The binder covered a surface of a Corynebacterium helix-turn-helix domain-containing protein made up of an exposed, glutamate-rich strand, the loops around it and a neighbouring helical face. It was an 82-residue minibinder, built from a helix and four strands. Every structure and every statement about binding here comes from computational prediction rather than measurement.

Target sequence: MHHYKESCFILTPEEATKVARTLLEANAALARQGAKIPASMIAFANAVYANVKTQKPIEDTGETVEYEQITSSEAARILGCGEPNVRALARAGRLPGAKPQGFWVFNRSDVVAFRDYRE

Starting binder: SIKSLILTAEIRKNEIGGKTYYFVELDVDRPLTKKERLEAKRFAYEEVKYLVPERNVKFKVQLYKISPKLYLIIVEVIPKNQ

Backbone model:
């Protein structure tokens, strides 16, 4: 554990983030080869991003948003229709969805919004 | 649209403490408004979901202002239905 009270360097948030970004990029590249950067450097990068989290955020966006992924079966249940109808809505671009691995996935709140505004 | 304001968008996957994160760094043309920051979080989610093979997940998205034209959006991939 490092203490910065007695000896320290001053970085702007932008400078610190660029260093942290570089460290995480290096770690990701090494991970593909079964290696990693020293744990202390990962801890530093995490500390930089944690300090960003403690900066006064812009009031409306320092917050957490969750996106729940659901299947076409679940979407159909929410919409009160069959799965073929859900897939047709998705293909038409009327219901936001994606097929990243060949299967439709949706965001639950998008489906609920579609239900509520359709009626 | 937020897309017209994005100069670069860099996405990095990180495994930290057994958890899966995607770090989305957005360099933008000008400081984002409240609405645009909400759109930026949605943008990060949309980009990341194409990289995630698991279907039974949720995404926890947090946006941080690094500087006036640089935002970090951290997307955590969380297994559902434990």
């Amino acid at each position: 554990m490092h203490h910065y009270k007695e000896s320290c360097f001053i970085l702007t948030p932008e400078e610190a983030t660029k260093v942290a970004r570089t460290l995480l990029e290096a770690n990701a590249a090494l991970a593909r080869q079964g290696a990693k950067i020293p744990a202390s450097m990962i801890a530093f990068a995490n500390a930089v991003y944690a300090n960003v989290k403690t900066q006064k955020p812009i009031e409306d966006t320092g917050e957490t948003v969750e996106y729940e992924q659901i299947t076409s079966s679940e979407a159909a249940r929410i919409l009160g229709c069959g799965e073929p109808n859900v897939r047709a809505l998705a293909r038409a671009g009327r219901l936001p969805g994606a097929k990243p691995q060949g299967f439709w996935v949706f965001n639950r709140s998008d489906v609920v919004a579609f239900r509520d505004y359709r009626e | 649209s937020i897309k017209s304001l994005i100069l670069t968008a860099e996405i990095r996957k990180n495994e930290i403490g057994g958890k899966t994160y995607y770090f989305v760094e957005l360099d933008v043309d000008r400081p984002l408004t409240k609405k645009e920051r909400l759109e930026a979080k949605r943008f990060a989610y949309e980009e990341v979901k194409y990289l995630v093979p698991e279907r039974n997940v949720k995404f926890k998205v947090q946006l941080y202002k690094i500087s006036p034209k640089l935002y970090l959006i951290i997307v955590e991939v969380i297994p559902k239905n434990q």

Each variant was made from, and compared with, the best design so far, called the reference. At first this was the starting binder.

## Variant 1: helix and third strand

L38→Y + V61→A + L63→V ranked lower than the reference and was dropped. Binder V61 had paired its backbone with target V65 and rested against target Y67, while the other two positions made little or no contact. The variant could not be placed reliably on the target. Shortening V61 may have removed useful packing, but that substitution was not tested alone.

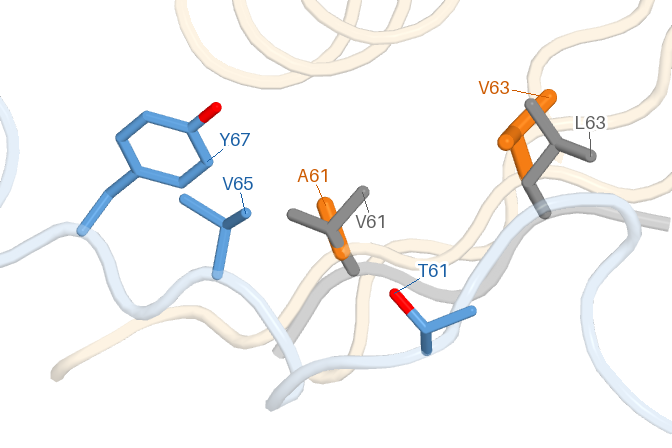
V61→A and L63→V near target T61, V65 and Y67, with old side chains gray, new ones orange and target residues blue. The close-ups each come from a single predicted structure, whose polar contacts are dashed; the text follows the consensus of the predictions, so the two can differ.

## Variant 2: position 59

F59→E was predicted to destabilize the complex severely and was discarded. Binder F59, in the third strand, had shared a backbone hydrogen bond with target Y67 and lain against target Q69. No dependable binding mode emerged with glutamate, whose charge was probably unwelcome beside a strand carrying target E66 and E68.

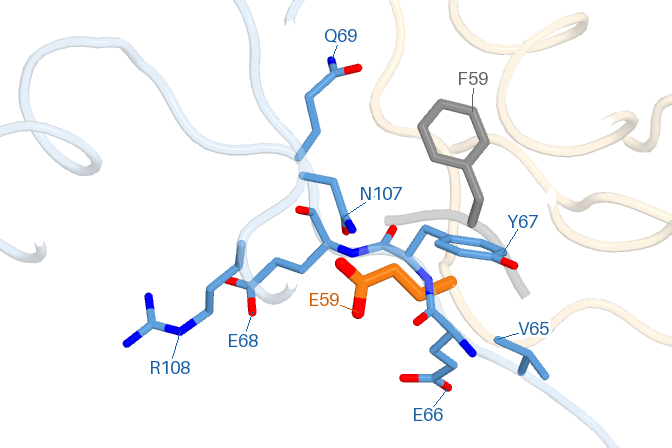
F59→E, overlaid on the reference pose, beside target E66, Y67, E68 and Q69.

## Variant 3: three charged positions

E10→L + D27→E + K41→Q left the ranking essentially unchanged, so the reference stood. Leucine removed a binder negative charge near target E25, and position 27 lost a marginal contact with target R21. Binder Q41 traded packing against target V65 for a hydrogen bond to the backbone of target E63. These effects were presumably small or offsetting.

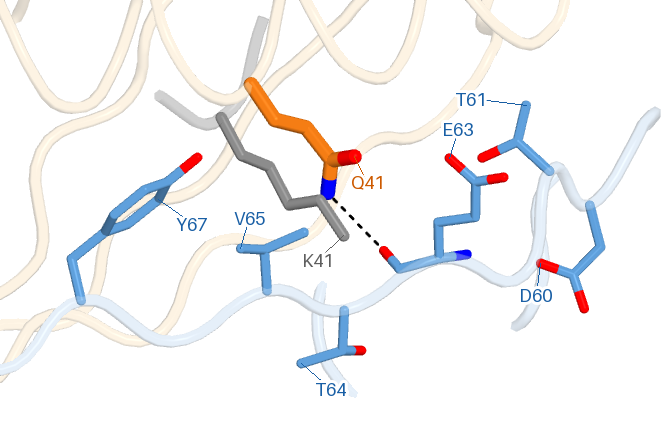
K41→Q with target E63, T64 and V65.

## Variant 4: positions 45 and 57

Y45→R + V57→T came out far behind in the prediction and was not kept. Binder Y45 had reached from the helix to target Y67 and N107, while binder V57 met target Q69 through both backbone pairing and packing. Both replacements were more polar and could have disturbed this patch, though the complex was too uncertain to show how.

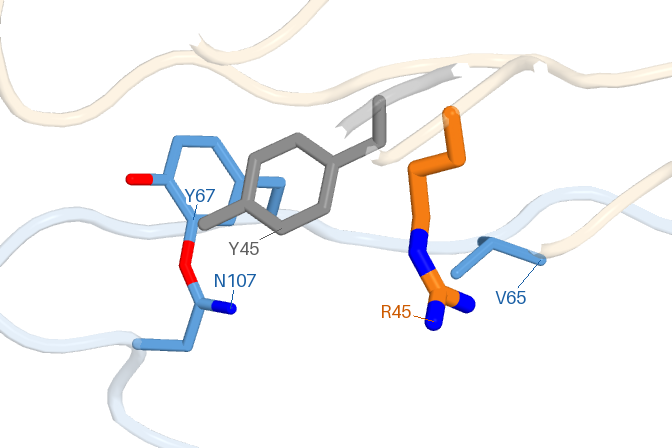
Y45→R with target V65, Y67 and N107.

## Variant 5: position 45

With Y45→V alone, predicted affinity decreased sharply, and the tyrosine stayed. The model found no convincing arrangement for the two proteins. Valine is hydrophobic but short and less suited to a helix, so the likely lesson was that packing against target Y67 and N107 needed more than a small nonpolar group.

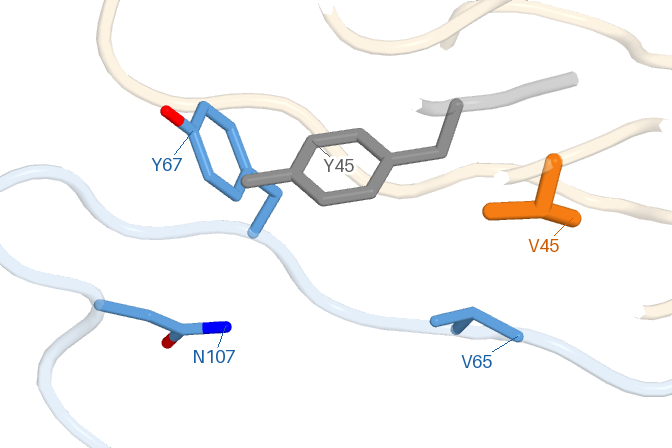
Y45→V beside target V65, Y67 and N107.

## Variant 6: position 37

R37→L ranked level with the reference and was not adopted. The binder's arginine had no consistent partner, whereas leucine touched target T61. Elsewhere, binder K41 gained hydrogen bonds to the target backbone but left target V65, and binder Y45 left target N107. Contacts were rearranged without a net benefit.

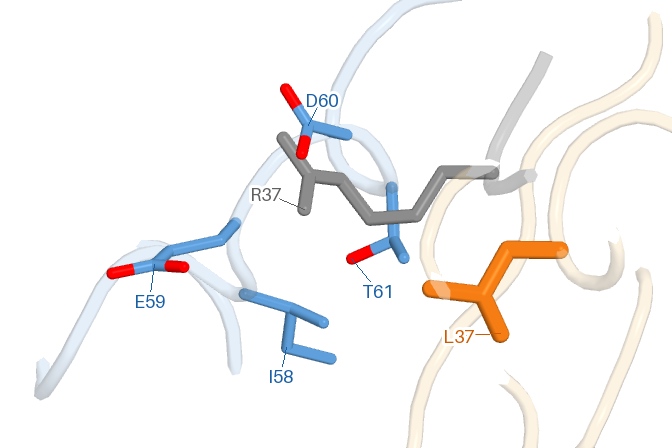
R37→L near target I58, E59, D60 and T61.

## Variant 7: positions 45 and 63

The modelled interaction got much weaker with Y45→K + L63→I, and neither was retained. Binder L63 had only grazed target T61, G62 and E63. No trustworthy geometry was obtained, but given the valine result, losing the binder's ring against target Y67 was the likelier cause.

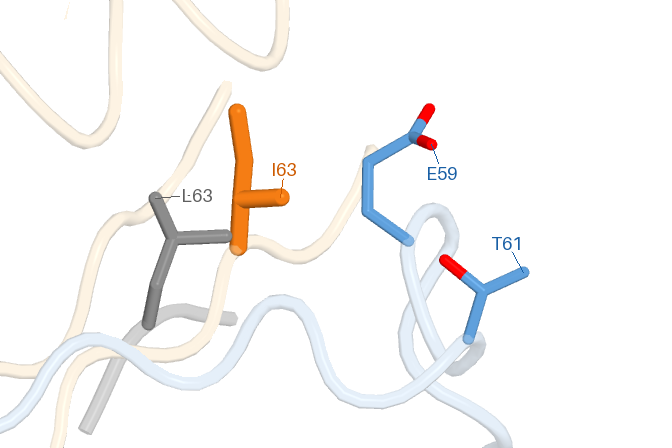
L63→I near target E59 and T61.

## Variant 8: positions 37, 45 and 66

R37→V + Y45→Q + I66→V ranked far lower and was set aside. Binder R37 had lacked a lasting contact, and binder I66 had leaned on target V52. The new contacts could not be resolved. Glutamine can hydrogen-bond but lacks tyrosine's broad face, which again suggested position 45, although shortening I66 may have contributed.

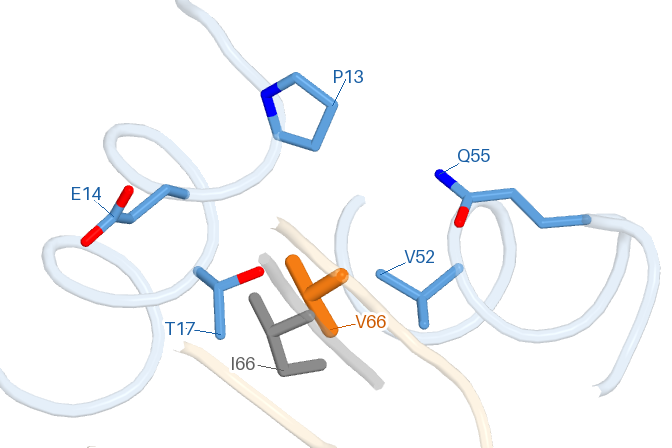
I66→V with target T17, V52 and Q55.

## Variant 9: position 49

K49→I came out far ahead in the prediction and became the reference. Both side chains lay against target A98, but isoleucine offered that alanine a compact nonpolar surface, probably avoiding the cost of keeping a charge near it. Binder Y50 also gained contact with target P100, and binder K58 with target E68. Binder E46 no longer sat near the like-charged target D110. These changes apparently outweighed the losses, which included a backbone hydrogen bond between binder R42 and target Y67.

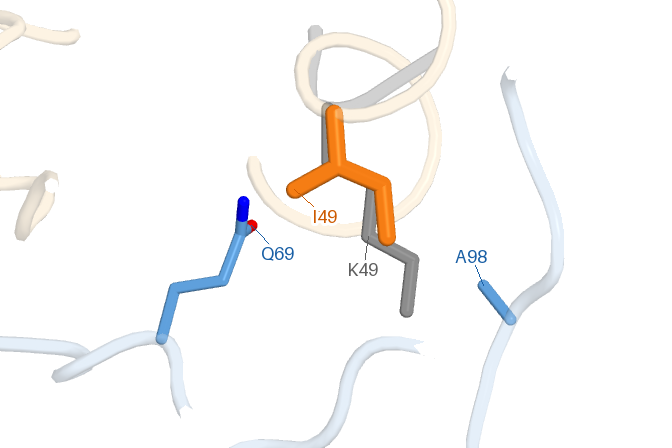
K49→I near target Q69 and A98, with the old binder overlaid on the new pose.

## Variant 10: three glutamines

Predicted affinity increased with N14→Q + F59→Q + E76→Q, and all three were carried forward. Where binder N14 had no regular partner, the longer Q14 hydrogen-bonded to target N46 and the backbone of target A43. Binder Q59 preserved the pairing with target Y67 and replaced packing against target Q69 with a hydrogen bond. Position 76 remained out of contact.

The binder also shifted, bringing its R12 against target I42 and its I16 against target A47. No single substitution could be credited, but a neutral amide was evidently accommodated at position 59, where the similarly sized glutamate had fared badly.

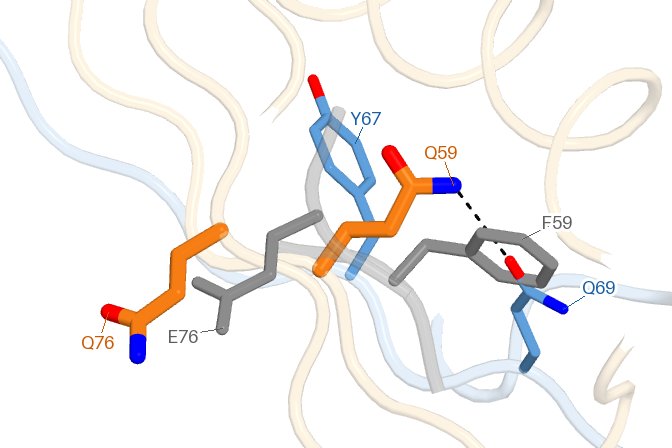
F59→Q and E76→Q, with target Y67 and Q69.

## Variant 11: position 10

E10→D made no appreciable difference to the prediction, and the reference stood. The shorter acid lost the hydrogen bond to target N27, and as the binder moved, its R12 and Q14 released target I42 and A43. These first-strand contacts therefore looked dispensable.

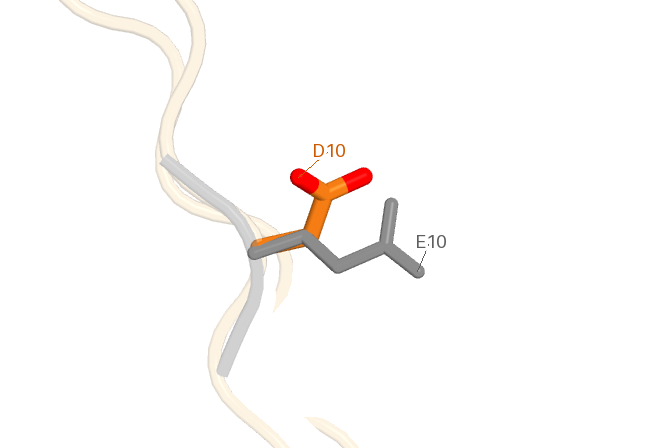
E10→D, with the old binder overlaid on the new pose and no target residue near enough to draw.

## Variant 12: positions 14, 45 and 72

Q14→H + Y45→H + L72→I was predicted to destabilize the complex greatly and was dropped. In a shifted pose, binder H14 lost target A43 and N46, and binder I72 lost target Y49. Binder H45 still met target Y67 and hydrogen-bonded to target N107. Its smaller ring may have packed less well, but the losses on the target's helical face could also have mattered.

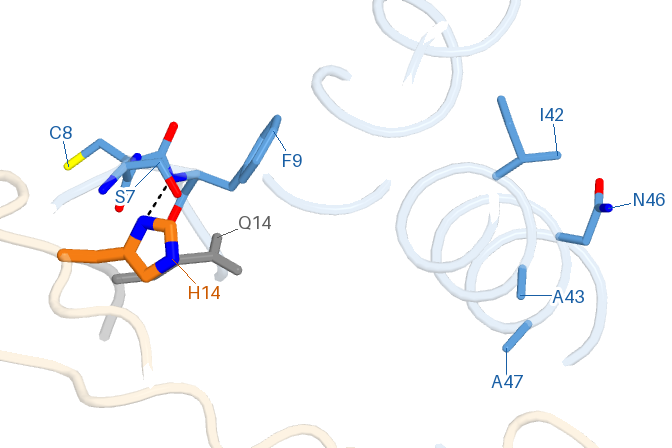
Q14→H with target I42, A43, N46 and A47.

## Variant 13: positions 12, 16 and 37

R12→N + I16→K + R37→Y fell far behind in the prediction, leaving the reference unchanged. Binder R12 and I16 had lain against the nonpolar target I42 and A47, and binder R37 by now formed a salt bridge with target E63. The binder moved, and none of the replacements found a lasting partner. Losing packing and charge pairing together plausibly explained the drop.

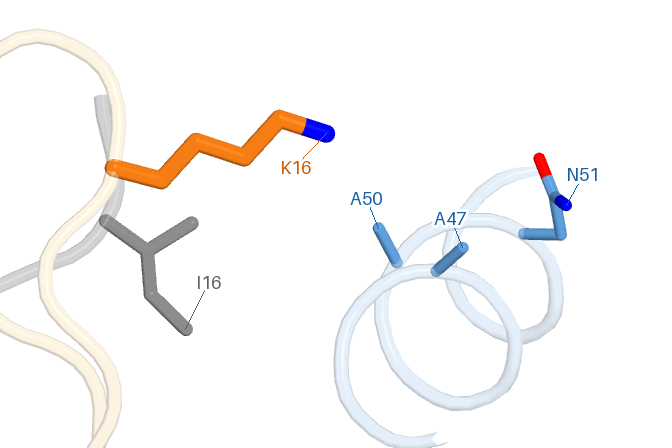
I16→K near target A47, A50 and N51.

## Variant 14: positions 42, 45 and 66

R42→L + Y45→W + I66→E ranked much lower and was discarded. The complex was poorly defined, and each substitution was suspect. Leucine could not reproduce binder R42's salt bridge with target D110. Tryptophan may have been too bulky beside target Y67 and N107. Glutamate introduced a charge where binder I66 had nestled against target R21, L24 and Y49.

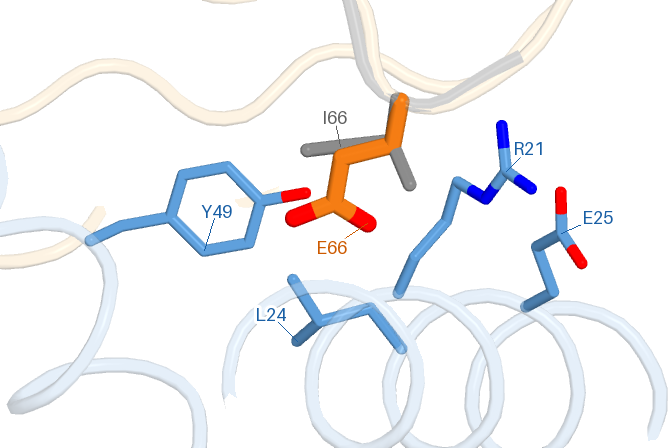
I66→E, overlaid on the reference pose, with target R21, L24, E25 and Y49.

## Variant 15: helix and loop

With K41→L + R55→Q the modelled interaction got stronger, and this variant became the reference. Binder L41 gave up a salt bridge with target E63 but stayed against both that residue and target V65, a natural partner for leucine. Binder Q55 kept the backbone hydrogen bond to target Q69 and added a further hydrogen bond to it, while its packing moved from target F103 and V105 to P100 and V105.

The pose shifted too, restoring the salt bridge between binder E25 and target R21 while shedding first-strand contacts. Either substitution, or both, could have produced the gain.

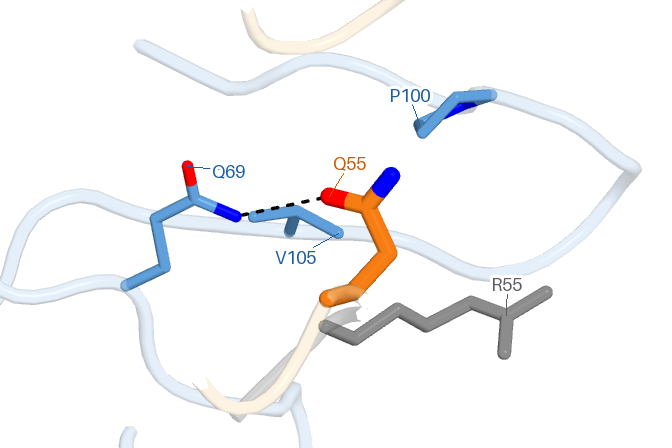
R55→Q with target Q69, P100 and V105, the old binder overlaid on the new pose.

## Variant 16: positions 12 and 25

Predicted affinity held steady with R12→K + E25→N, which was not taken forward. Binder R12 had sat near the like-charged target R21, whereas lysine stayed clear. Binder N25 exchanged the salt bridge with that arginine for a hydrogen bond to target T22. Removing a repulsion and an attraction together may have cancelled out.

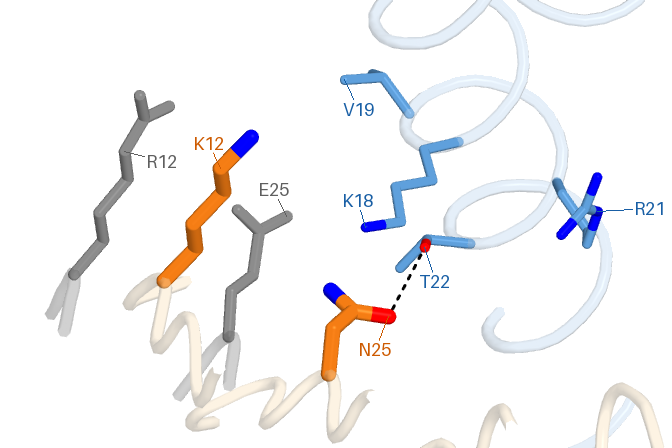
E25→N and R12→K near target K18, V19, R21 and T22.

## Variant 17: position 80

K80→D made the modelled interaction far weaker, so the lysine was kept. From the binder's terminal loop, K80 had lain along target E68, formed a salt bridge with it and hydrogen-bonded to the backbone of target Q69. Aspartate replaced all this with a like-charge encounter. Binder I49 also lost target A98, suggesting that the charge reversal disturbed more than its immediate surroundings.

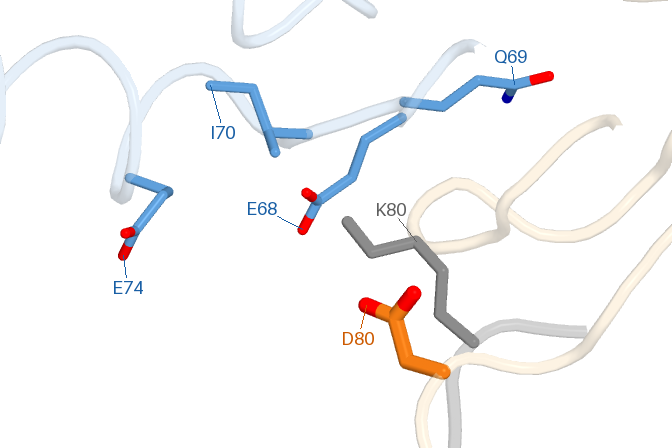
K80→D with target E68, Q69, I70 and E74.

## Variant 18: across the sheet

L7→K + Y64→H + I74→Q came out about even in the prediction and was not adopted. None of these binder positions had a persistent contact in the reference. After a shift, binder H64 and Q74 touched target Y49 and A50, but binder K7 approached the positive target R32, and binder E25 lost target R21. Gains and losses seemed to balance.

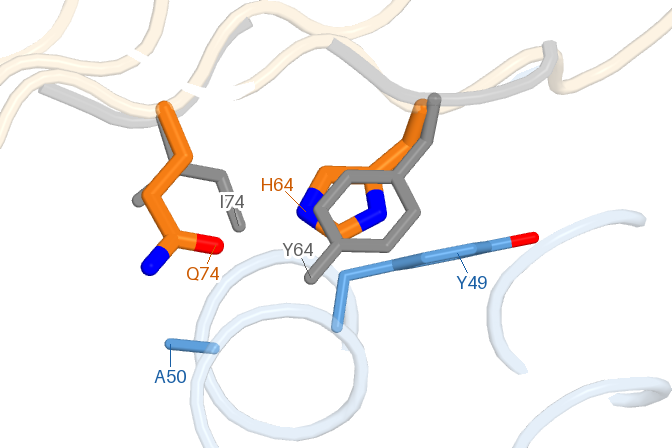
Y64→H and I74→Q with target Y49 and A50, the old binder overlaid on the new pose.

## Variant 19: positions 25, 59 and 63

Predicted affinity decreased steeply with E25→W + Q59→N + L63→I, and the reference remained. Binder W25 still touched target R21 but could not form a salt bridge. Binder N59 retained the hydrogen bonds to target Y67 and Q69, while binder I63 kept its backbone pairing with target E63 and lost that with target G62. Binder I49 and Q55 both parted from target P100, and Q55 lost a hydrogen bond to target Q69. These scattered losses did not clearly explain so large a drop.

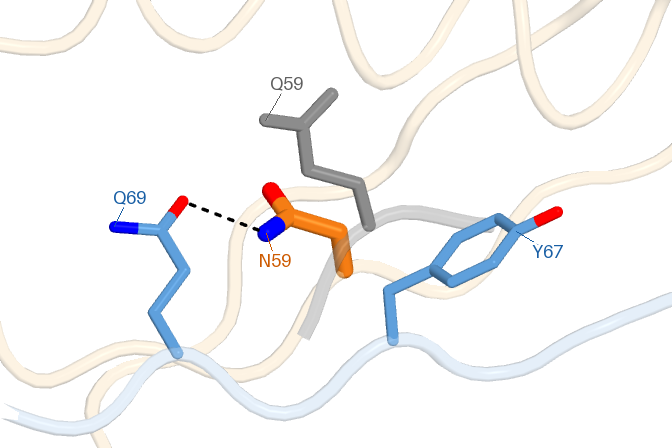
Q59→N beside target Y67 and Q69.

## The resulting design

The best design was variant 15, carrying N14→Q + K41→L + K49→I + R55→Q + F59→Q + E76→Q. It ranked far higher than the starting binder, and its interface was predicted with confidence.

Final binder: SIKSLILTAEIRKQEIGGKTYYFVELDVDRPLTKKERLEALRFAYEEVIYLVPEQNVKQKVQLYKISPKLYLIIVQVIPKNQ

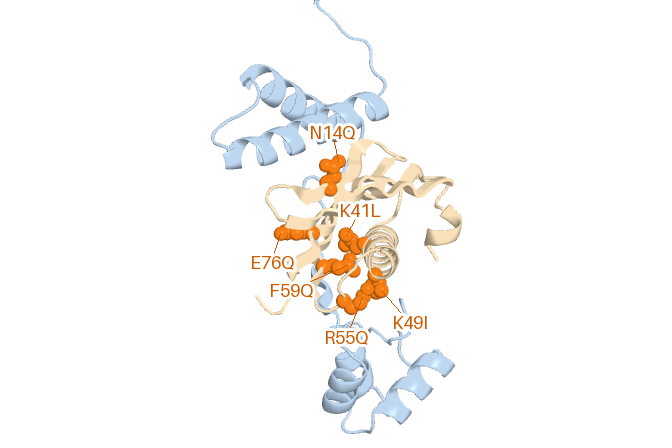
The final complex, with the target pale blue, the binder pale orange and side chains that differ from the start as orange spheres.

## What this target wanted

The predictions favored a binder whose third strand paired with the target between G62 and Q69, through the backbones of binder positions 57, 59, 61 and 63. Around that pairing, single substitutions gave the clearest preferences: tyrosine at binder position 45 against target Y67 and N107, nonpolar isoleucine at 49 against target A98 and P100, and positively charged lysine at 80 beside target E68. Binder glutamines at 55 and 59, both hydrogen-bonding to target Q69, and leucine at 41 against target V65 were favored only as parts of combinations. Binder R37 and R42 complemented target E63 and D110, though the value of those salt bridges was never isolated.

The predictions disfavored an acid at binder position 59 or 80, next to the target's acidic strand, and every variant that replaced binder Y45, even with another aromatic residue. Contacts with the target's helical face often came and went with little effect, so the better-supported choice was to preserve the strand pairing and fit the packing and charges around it.